Mutating a nanobody against acylphosphatase

The starting design is a nanobody modeled against an acylphosphatase from Bdellovibrionota, with residues numbered sequentially along each chain.

Target: MLQMTLIIKGKVQRVGFRYSVVDFVHSEKLPIVGHVRNMPDGSVHVIAQGDIEALKELHRFCTKGPPRAEVREVEQDLIQINKAEFSDFVVLAD

Starting nanobody: EVQLVESGGGLVQPGGSLRLSCAASDYTLVNSIRGWYRQAPGKGREFVAAIQTNGNTVYADSVKGRFTISRDNSKNTVYLQMNSLRAEDTAVYYCAAERKNVFDWAYWGQGTQVTVSS

The two are predicted to dock like this:
């Protein structure tokens, strides 16, 4: 099992980005747990735990985001984990 | 113009070991994200291992503890040490490279055959 961390930069706050990520995970029934949040520097951070194929689909979505977003850069890190550390995939409030 | 060349494949008995190499011709890839995938007959290409720019490694669950990915930047080469090989490890092994992230592999090698058979 892997954990993927994404740092999403661009016009990505106040455009419905966080909620679109959660909607994507749930509507596509991706076996992913973790969260998405806004950061003070204007970026959006995702922590996602799941298998590599599910994380690939989430990453693909996050490179584009919802229609009002303008994603200019996505930083990615992957680590090996033994077990899921979250129970659902949720938005974390500011 | 960018070439990834795998080597080190072959026939080995169960429980044996092999070391695959993947040399890159383009030195702008010297500290890139590098990975190994495999494809068995009649199946899709399956993730095996990756090494990221920060040196962190990740493995498929099926190979964790048996396979080790490593990098020698002086030779622009990535290795896959495969120990305790099993029949289900039989596949064509491909190396891949990317500058940004693990899922957008821009460059692929032609593959090297690994056969685990008694």
């Amino acid at each position: 099992m892997l954990q993927m961390t994404l740092i999403i930069k661009g016009k990505v706050q106040r455009v419905g980005f966080r909620y679109s990520v959660v909607d994507f995970v749930h509507s596509e029934k991706l076996p992913i747990v973790g969260h998405v949040r806004n950061m003070p520097d204007g970026s959006v951070h995702v922590i996602a735990q799941g298998d590599i194929e599910a994380l690939k689909e989430l990453h693909r979505f996050c490179t584009k985001g919802p229609p009002r977003a303008e994603v200019r850069e996505v930083e990615q890190d992957l680590i090996q984990i033994n077990k899921a550390e979250f129970s659902d995939f949720v938005v974390l409030a500011d | 113009e960018v070439q990834l060349v795998e080597s080190g494949g072959g026939l080995v008995q169960p429980g044996g070991s092999l070391r695959l190499s993947c040399a890159a011709s383009d030195y702008t890839l010297v500290n890139s994200i590098r990975g190994w995938y495999r494809q068995a007959p009649g199946k899709g290409r399956e993730f095996v291992a990756a090494i990221q720019t920060n040196g962190n490694t990740v493995y498929a669950d099926s190979v964790k503890g048996r396979f080790t990915i490593s990098r020698d930047n002086s030779k622009n080469t990535v290795y896959l040490q495969m120990n305790s090989l099993r029949a289900e490890d039989t596949a064509v092994y491909y190396c891949a490279a990317e500058r940004k992230n693990v899922f957008d592999w821009a460059y692929w090698g032609q593959g090297t055959q690994v056969t685990v058979s008694s």

The nanobody lies across a target helix and the neighboring strands. In CDR3, F103 packs against target M4, I52, L55, K56, H59 and Q76. N101 touches target H59 and Q76, while V102 rests on L78 and hydrogen-bonds through its backbone to Q76. CDR2 follows a target strand: nanobody Q52 bonds to the L78 backbone, N54 to D77, and the Y59 backbone to Q80, while V58 packs against L2, L78 and I79. Framework residues F47, D61 and K64 reach target I52, M1 and Q80/N82, respectively.

Each step mutates the baseline, the best design so far. All structures and binding outcomes are predicted by modeling, not measured.

1. F103→W/D104→E comes out far behind in the prediction. Nanobody D104 has no steady contact to lose, but F103 fits among helix and strand side chains, where the larger indole may lack room. The variant has no reliable modeled placement, so this remains an inference.

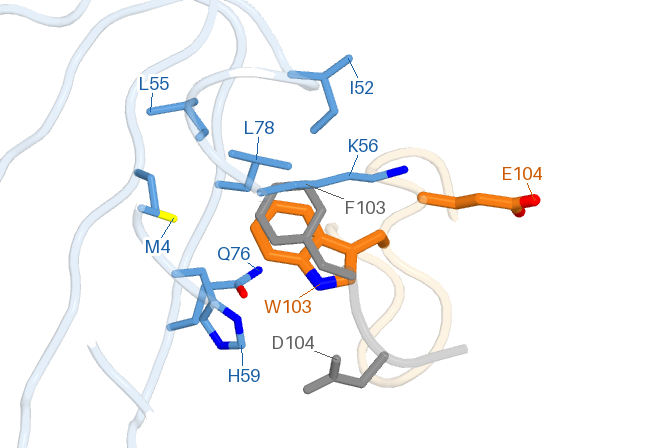
F103→W/D104→E near target M4, L55 and H59, with old side chains gray, new ones orange and target residues blue. Dashes in these pictures mark polar contacts in a single prediction; some don't hold up in repeat predictions, and the text doesn't count them.

2. N101→Q/F103→N is expected to reduce affinity greatly. The side chain touching target H59 and Q76 lengthens, and a small polar amide replaces the ring against I52 and L55. Losing that nonpolar cover may be why the model cannot settle on a binding position.

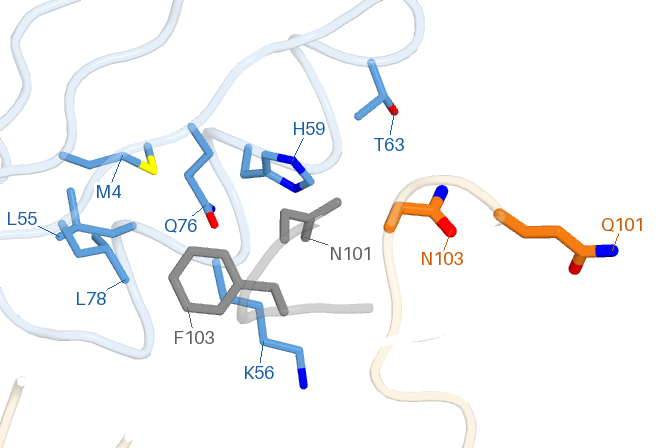
N101→Q/F103→N, overlaid on the baseline pose, near target L55, H59 and Q76.

3. With N56→M/N101→Q/F103→Y, predicted affinity falls sharply and the docking becomes uncertain. Nanobody N56 only grazes target D77, L78 and I79 beforehand. Tyrosine keeps the ring at 103 but brings a hydroxyl to a largely nonpolar patch; its effect cannot be separated from the others.

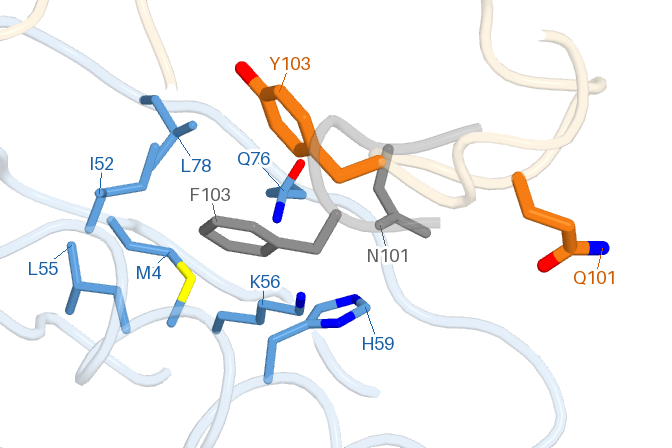
N101→Q/F103→Y, overlaid on the baseline pose, near target L55, H59 and Q76.

4. V58→L/V102→Y/F103→Y also falls far behind in the prediction. Both nanobody valines pack on target L78, and enlarging them together could crowd that strand. No dependable complex emerges to check this against.

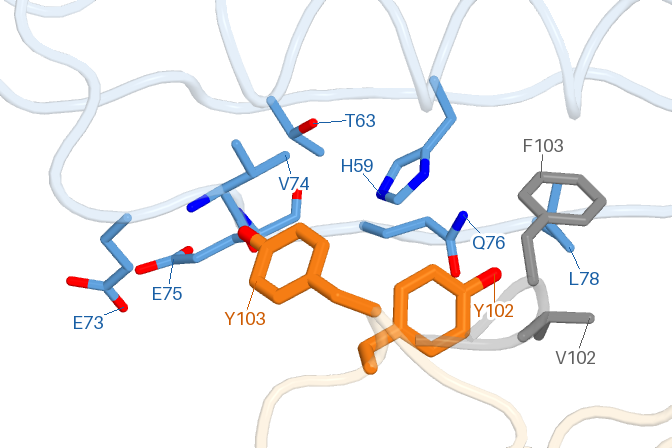
V102→Y/F103→Y, overlaid on the baseline pose, near target H59, Q76 and L78.

5. For Y59→V/N101→H/F103→Y, a large loss of affinity is expected. Nanobody Y59 bonds to target Q80 through its backbone, which valine could also do, but both CDR3 residues touching target H59 change too. The resulting pose is too uncertain to interpret.

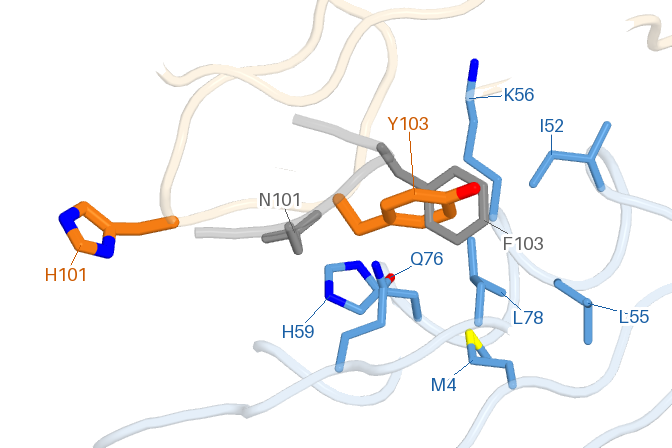
N101→H/F103→Y near target L55, H59 and Q76.

6. The prediction puts V58→W/F103→M far behind, without a trustworthy pose. Both replacements are hydrophobic, so shape may be the difficulty: tryptophan is much bulkier than the valine against target L2, L78 and I79, and methionine lacks phenylalanine's flat, rigid face.

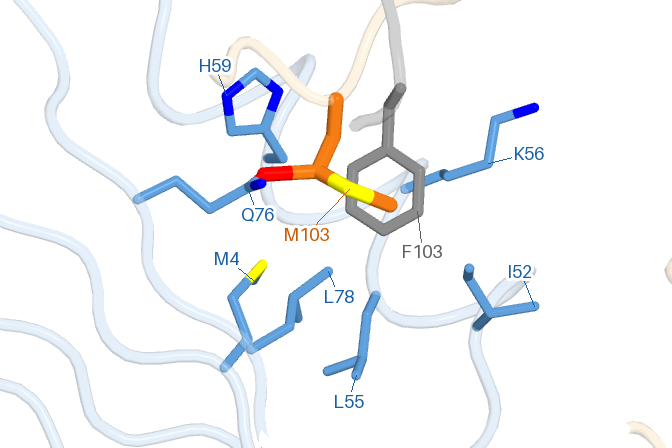
F103→M near target M4, I52 and L55.

7. N101→E/F103→S is expected to weaken binding severely. It places a charge where the nanobody meets target H59 and Q76, and serine is too small to cover I52 and L55. The model finds no convincing placement.

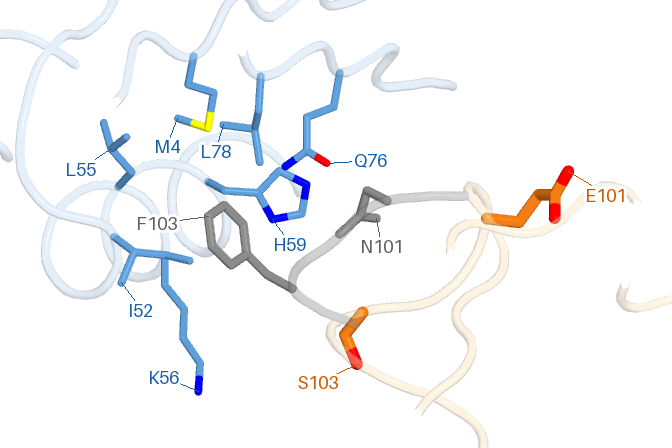
N101→E/F103→S, overlaid on the baseline pose, near target L55, H59 and Q76.

8. Y59→F/R99→W/K100→R comes out far ahead in the prediction and becomes the baseline. Nanobody F59 keeps the backbone bond to target Q80, position 99 still makes no steady contact, and R100 now just brushes Q76. These contacts do not explain so large a gain, and this step credits no single mutation.

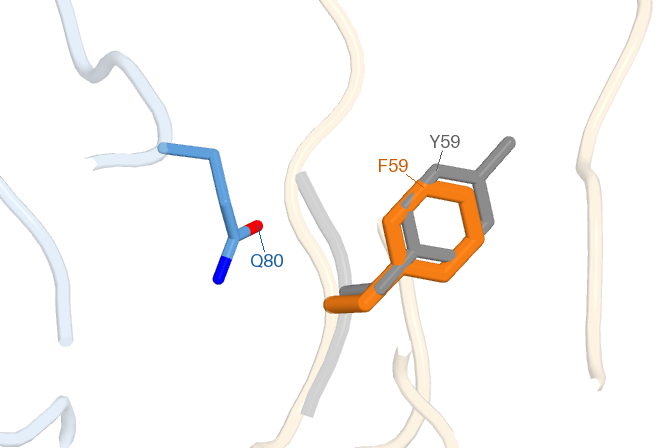
Y59→F beside target Q80.

9. N56→H/E98→G is expected to enhance affinity, and both mutations are carried forward. Where asparagine only grazed the strand, nanobody H56 hydrogen-bonds to target D77 and packs on I79. An imidazole offers both a donor and a flat surface, which plausibly suits this pair. Position 98 has no steady contact before or after, though glycine may alter the loop, and nanobody N101 loses touch with target H59.

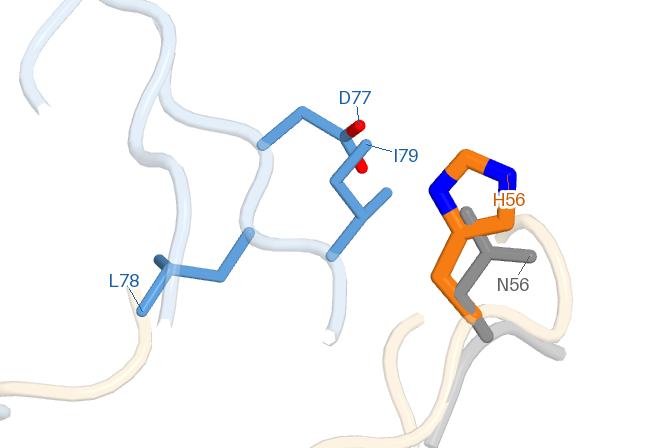
N56→H beside target D77, L78 and I79.

10. F59→R/F103→L lands far behind in the prediction. Nanobody R59 retains the backbone bond to target Q80. L103 keeps target I52, L55 and K56 and gains L78, but no longer reaches H59 or Q76. Nanobody Y37 gains a bond to target E53, while nanobody H56, K64 and N101 lose their packing on I79, Q80 and Q76, respectively. Leucine appears to span the site less fully than the ring.

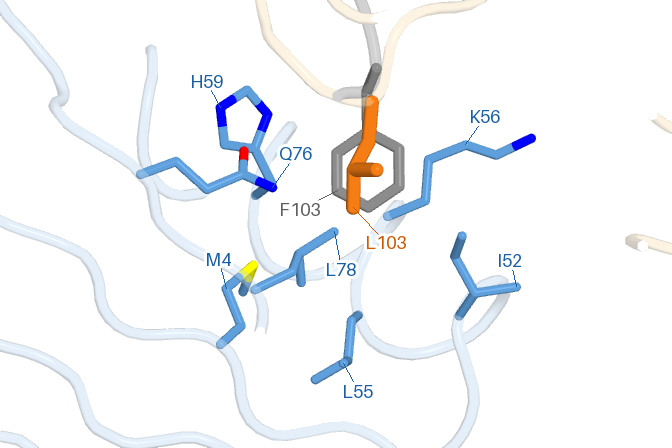
F103→L near target I52, L55 and L78.

11. A steep drop in affinity is predicted for T57→P/F59→L/F103→G. Glycine removes the side chain lying against the target helix. Proline replaces a threonine that only skims target Q80, but may distort the CDR2 backbone. No clear pose survives.

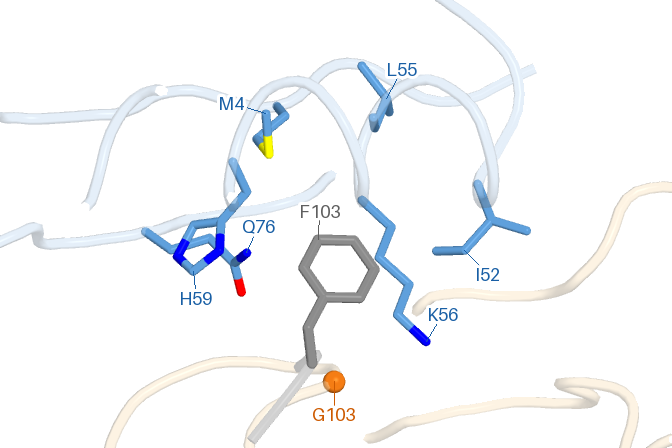
F103→G, overlaid on the baseline pose, near target I52, L55 and H59.

12. F59→Y/F103→Y comes out far behind in the prediction. Nanobody Y59 keeps its backbone bond and adds packing on target Q80. Y103 bonds to the backbone of target K56 and touches M4, which the baseline F103 no longer does, but it loses L55. The new contacts may not repay the cost of taking hydroxyls out of water.

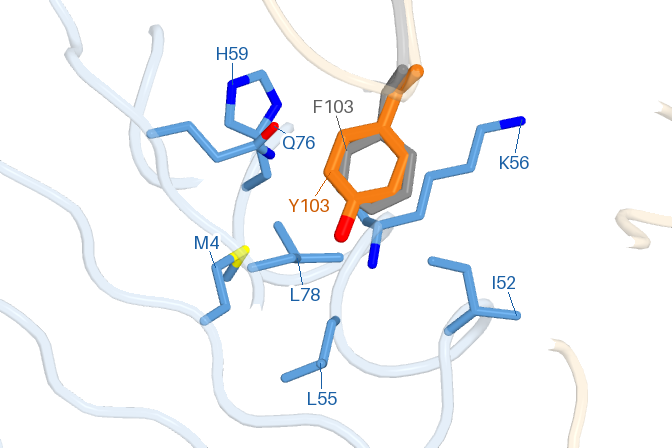
F103→Y near target M4, L55 and K56.

13. V58→Y/F103→Y is expected to reduce affinity greatly and leaves the docking unresolved. Since Y103 allows a pose in step 12, suspicion falls on the large ring replacing valine against target L2, L78 and I79.

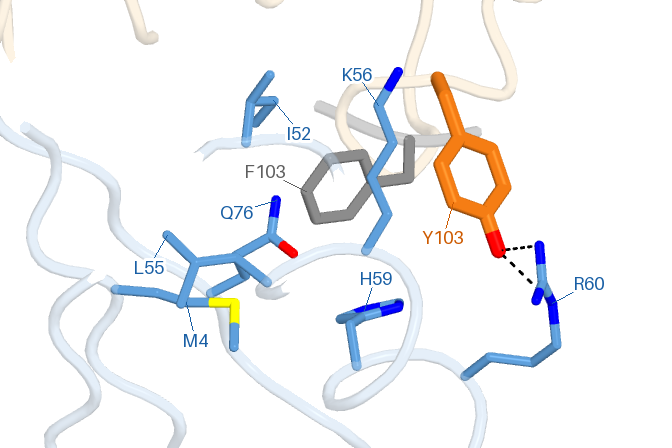
F103→Y near target I52, K56 and H59.

14. Q52→N/H56→M trails far behind in the prediction. The shorter nanobody N52 loses both the backbone bond and the packing at target L78. M56 cannot donate a side-chain hydrogen bond to target D77 and only grazes I79. The bonds from nanobody N54 to D77 and V102 to Q76 also disappear, suggesting that the strand contacts support one another.

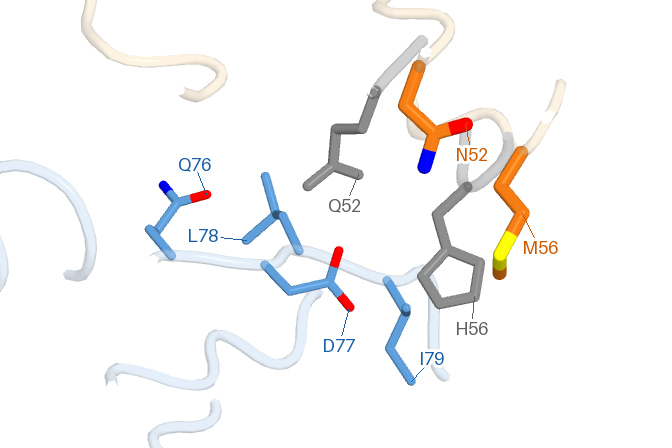
Q52→N/H56→M beside target D77, L78 and I79.

15. Under H56→N/F59→Y, expected affinity drops markedly. Nanobody N56 gives up the bond to target D77 and the packing on I79, while Y59 keeps the backbone bond to Q80. G98, W99 and R100 remain, so they do not sustain the improvement by themselves.

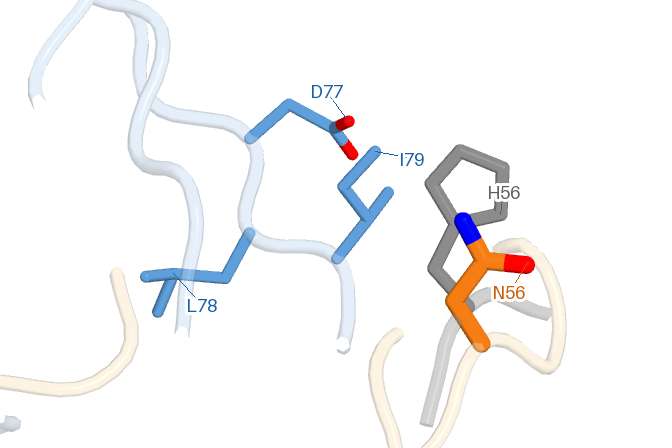
H56→N beside target D77, L78 and I79.

16. H56→N/F59→D/F103→D ends far behind in the prediction, with no credible pose. Besides removing the histidine that engages target D77 and I79, it replaces aromatic rings with carboxylates. At position 103, burying a charge against target I52 and L55 is likely to be costly.

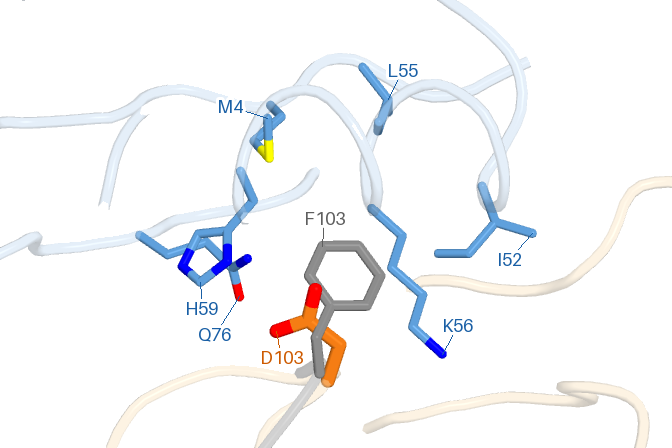
F103→D, overlaid on the baseline pose, near target I52, L55 and K56.

17. H56→N/F59→Y/G98→E is expected to reduce affinity substantially. Nanobody N56 again only grazes the strand, Y59 keeps its bond to target Q80, and E98 makes no steady contact, although N101 regains target H59. This variant differs from the step 8 design only by tyrosine at 59 and falls further short of the baseline. That suggests phenylalanine matters there, for reasons the contacts do not show.

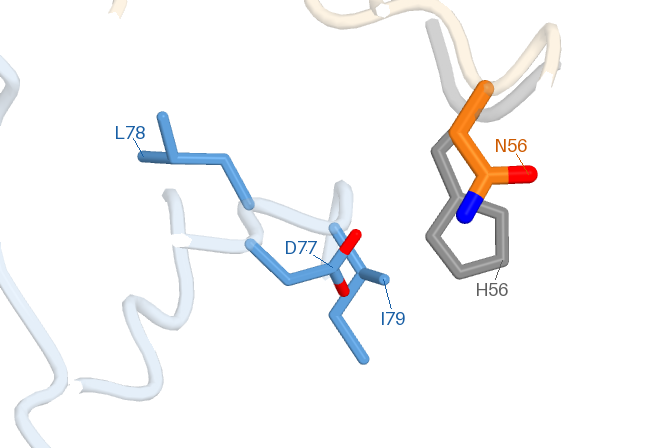
H56→N near target D77, L78 and I79.

18. The prediction places F59→W/F103→Y far behind. Nanobody W59 keeps the backbone bond and packs on target Q80, while K64 loses its own packing there. Y103 retains all of phenylalanine's partners and adds target M4. The contacts offer little explanation for a loss this large.

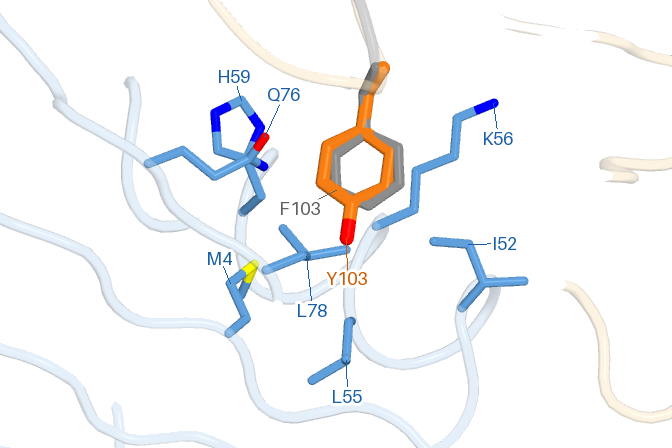
F103→Y near target M4, L55 and H59.

The best design is the one from step 9. It carries N56→H/Y59→F/E98→G/R99→W/K100→R, has a confidently modeled interface, and comes out far ahead of the start in the prediction.

Final nanobody: EVQLVESGGGLVQPGGSLRLSCAASDYTLVNSIRGWYRQAPGKGREFVAAIQTNGHTVFADSVKGRFTISRDNSKNTVYLQMNSLRAEDTAVYYCAAGWRNVFDWAYWGQGTQVTVSS

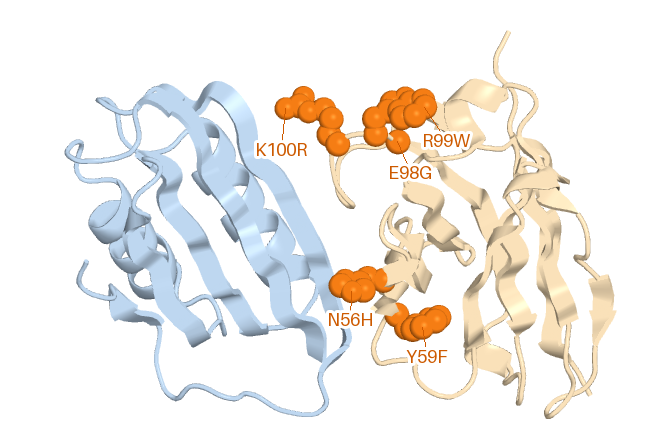
The final complex, with the target pale blue, the nanobody pale orange and side chains that differ from the start as orange spheres.

The predictions favor a binder that covers the target's helical patch with a nonpolar ring while hydrogen-bonding along the strand from Q76 to Q80. Nanobody F103 supplies the ring, against target I52, L55, K56, H59 and Q76. Every variant replacing it falls far behind, although each carries other mutations too.

Along the strand, the predictions favor a glutamine at nanobody position 52, long enough to reach the target L78 backbone, and N54 and H56 as partners for D77, with the histidine also covering I79. Compact valines at 58 and 102 suit target L78, and phenylalanine is preferred at 59, whose backbone meets Q80. G98, W99 and R100 belong to the favored design, but their individual roles are unresolved.

The changes to avoid, on this modeled evidence, are smaller, polar or bulkier replacements for nanobody F103, larger residues at 58, and the loss of hydrogen-bond donors along the strand. Added contacts alone are no guide to higher predicted affinity.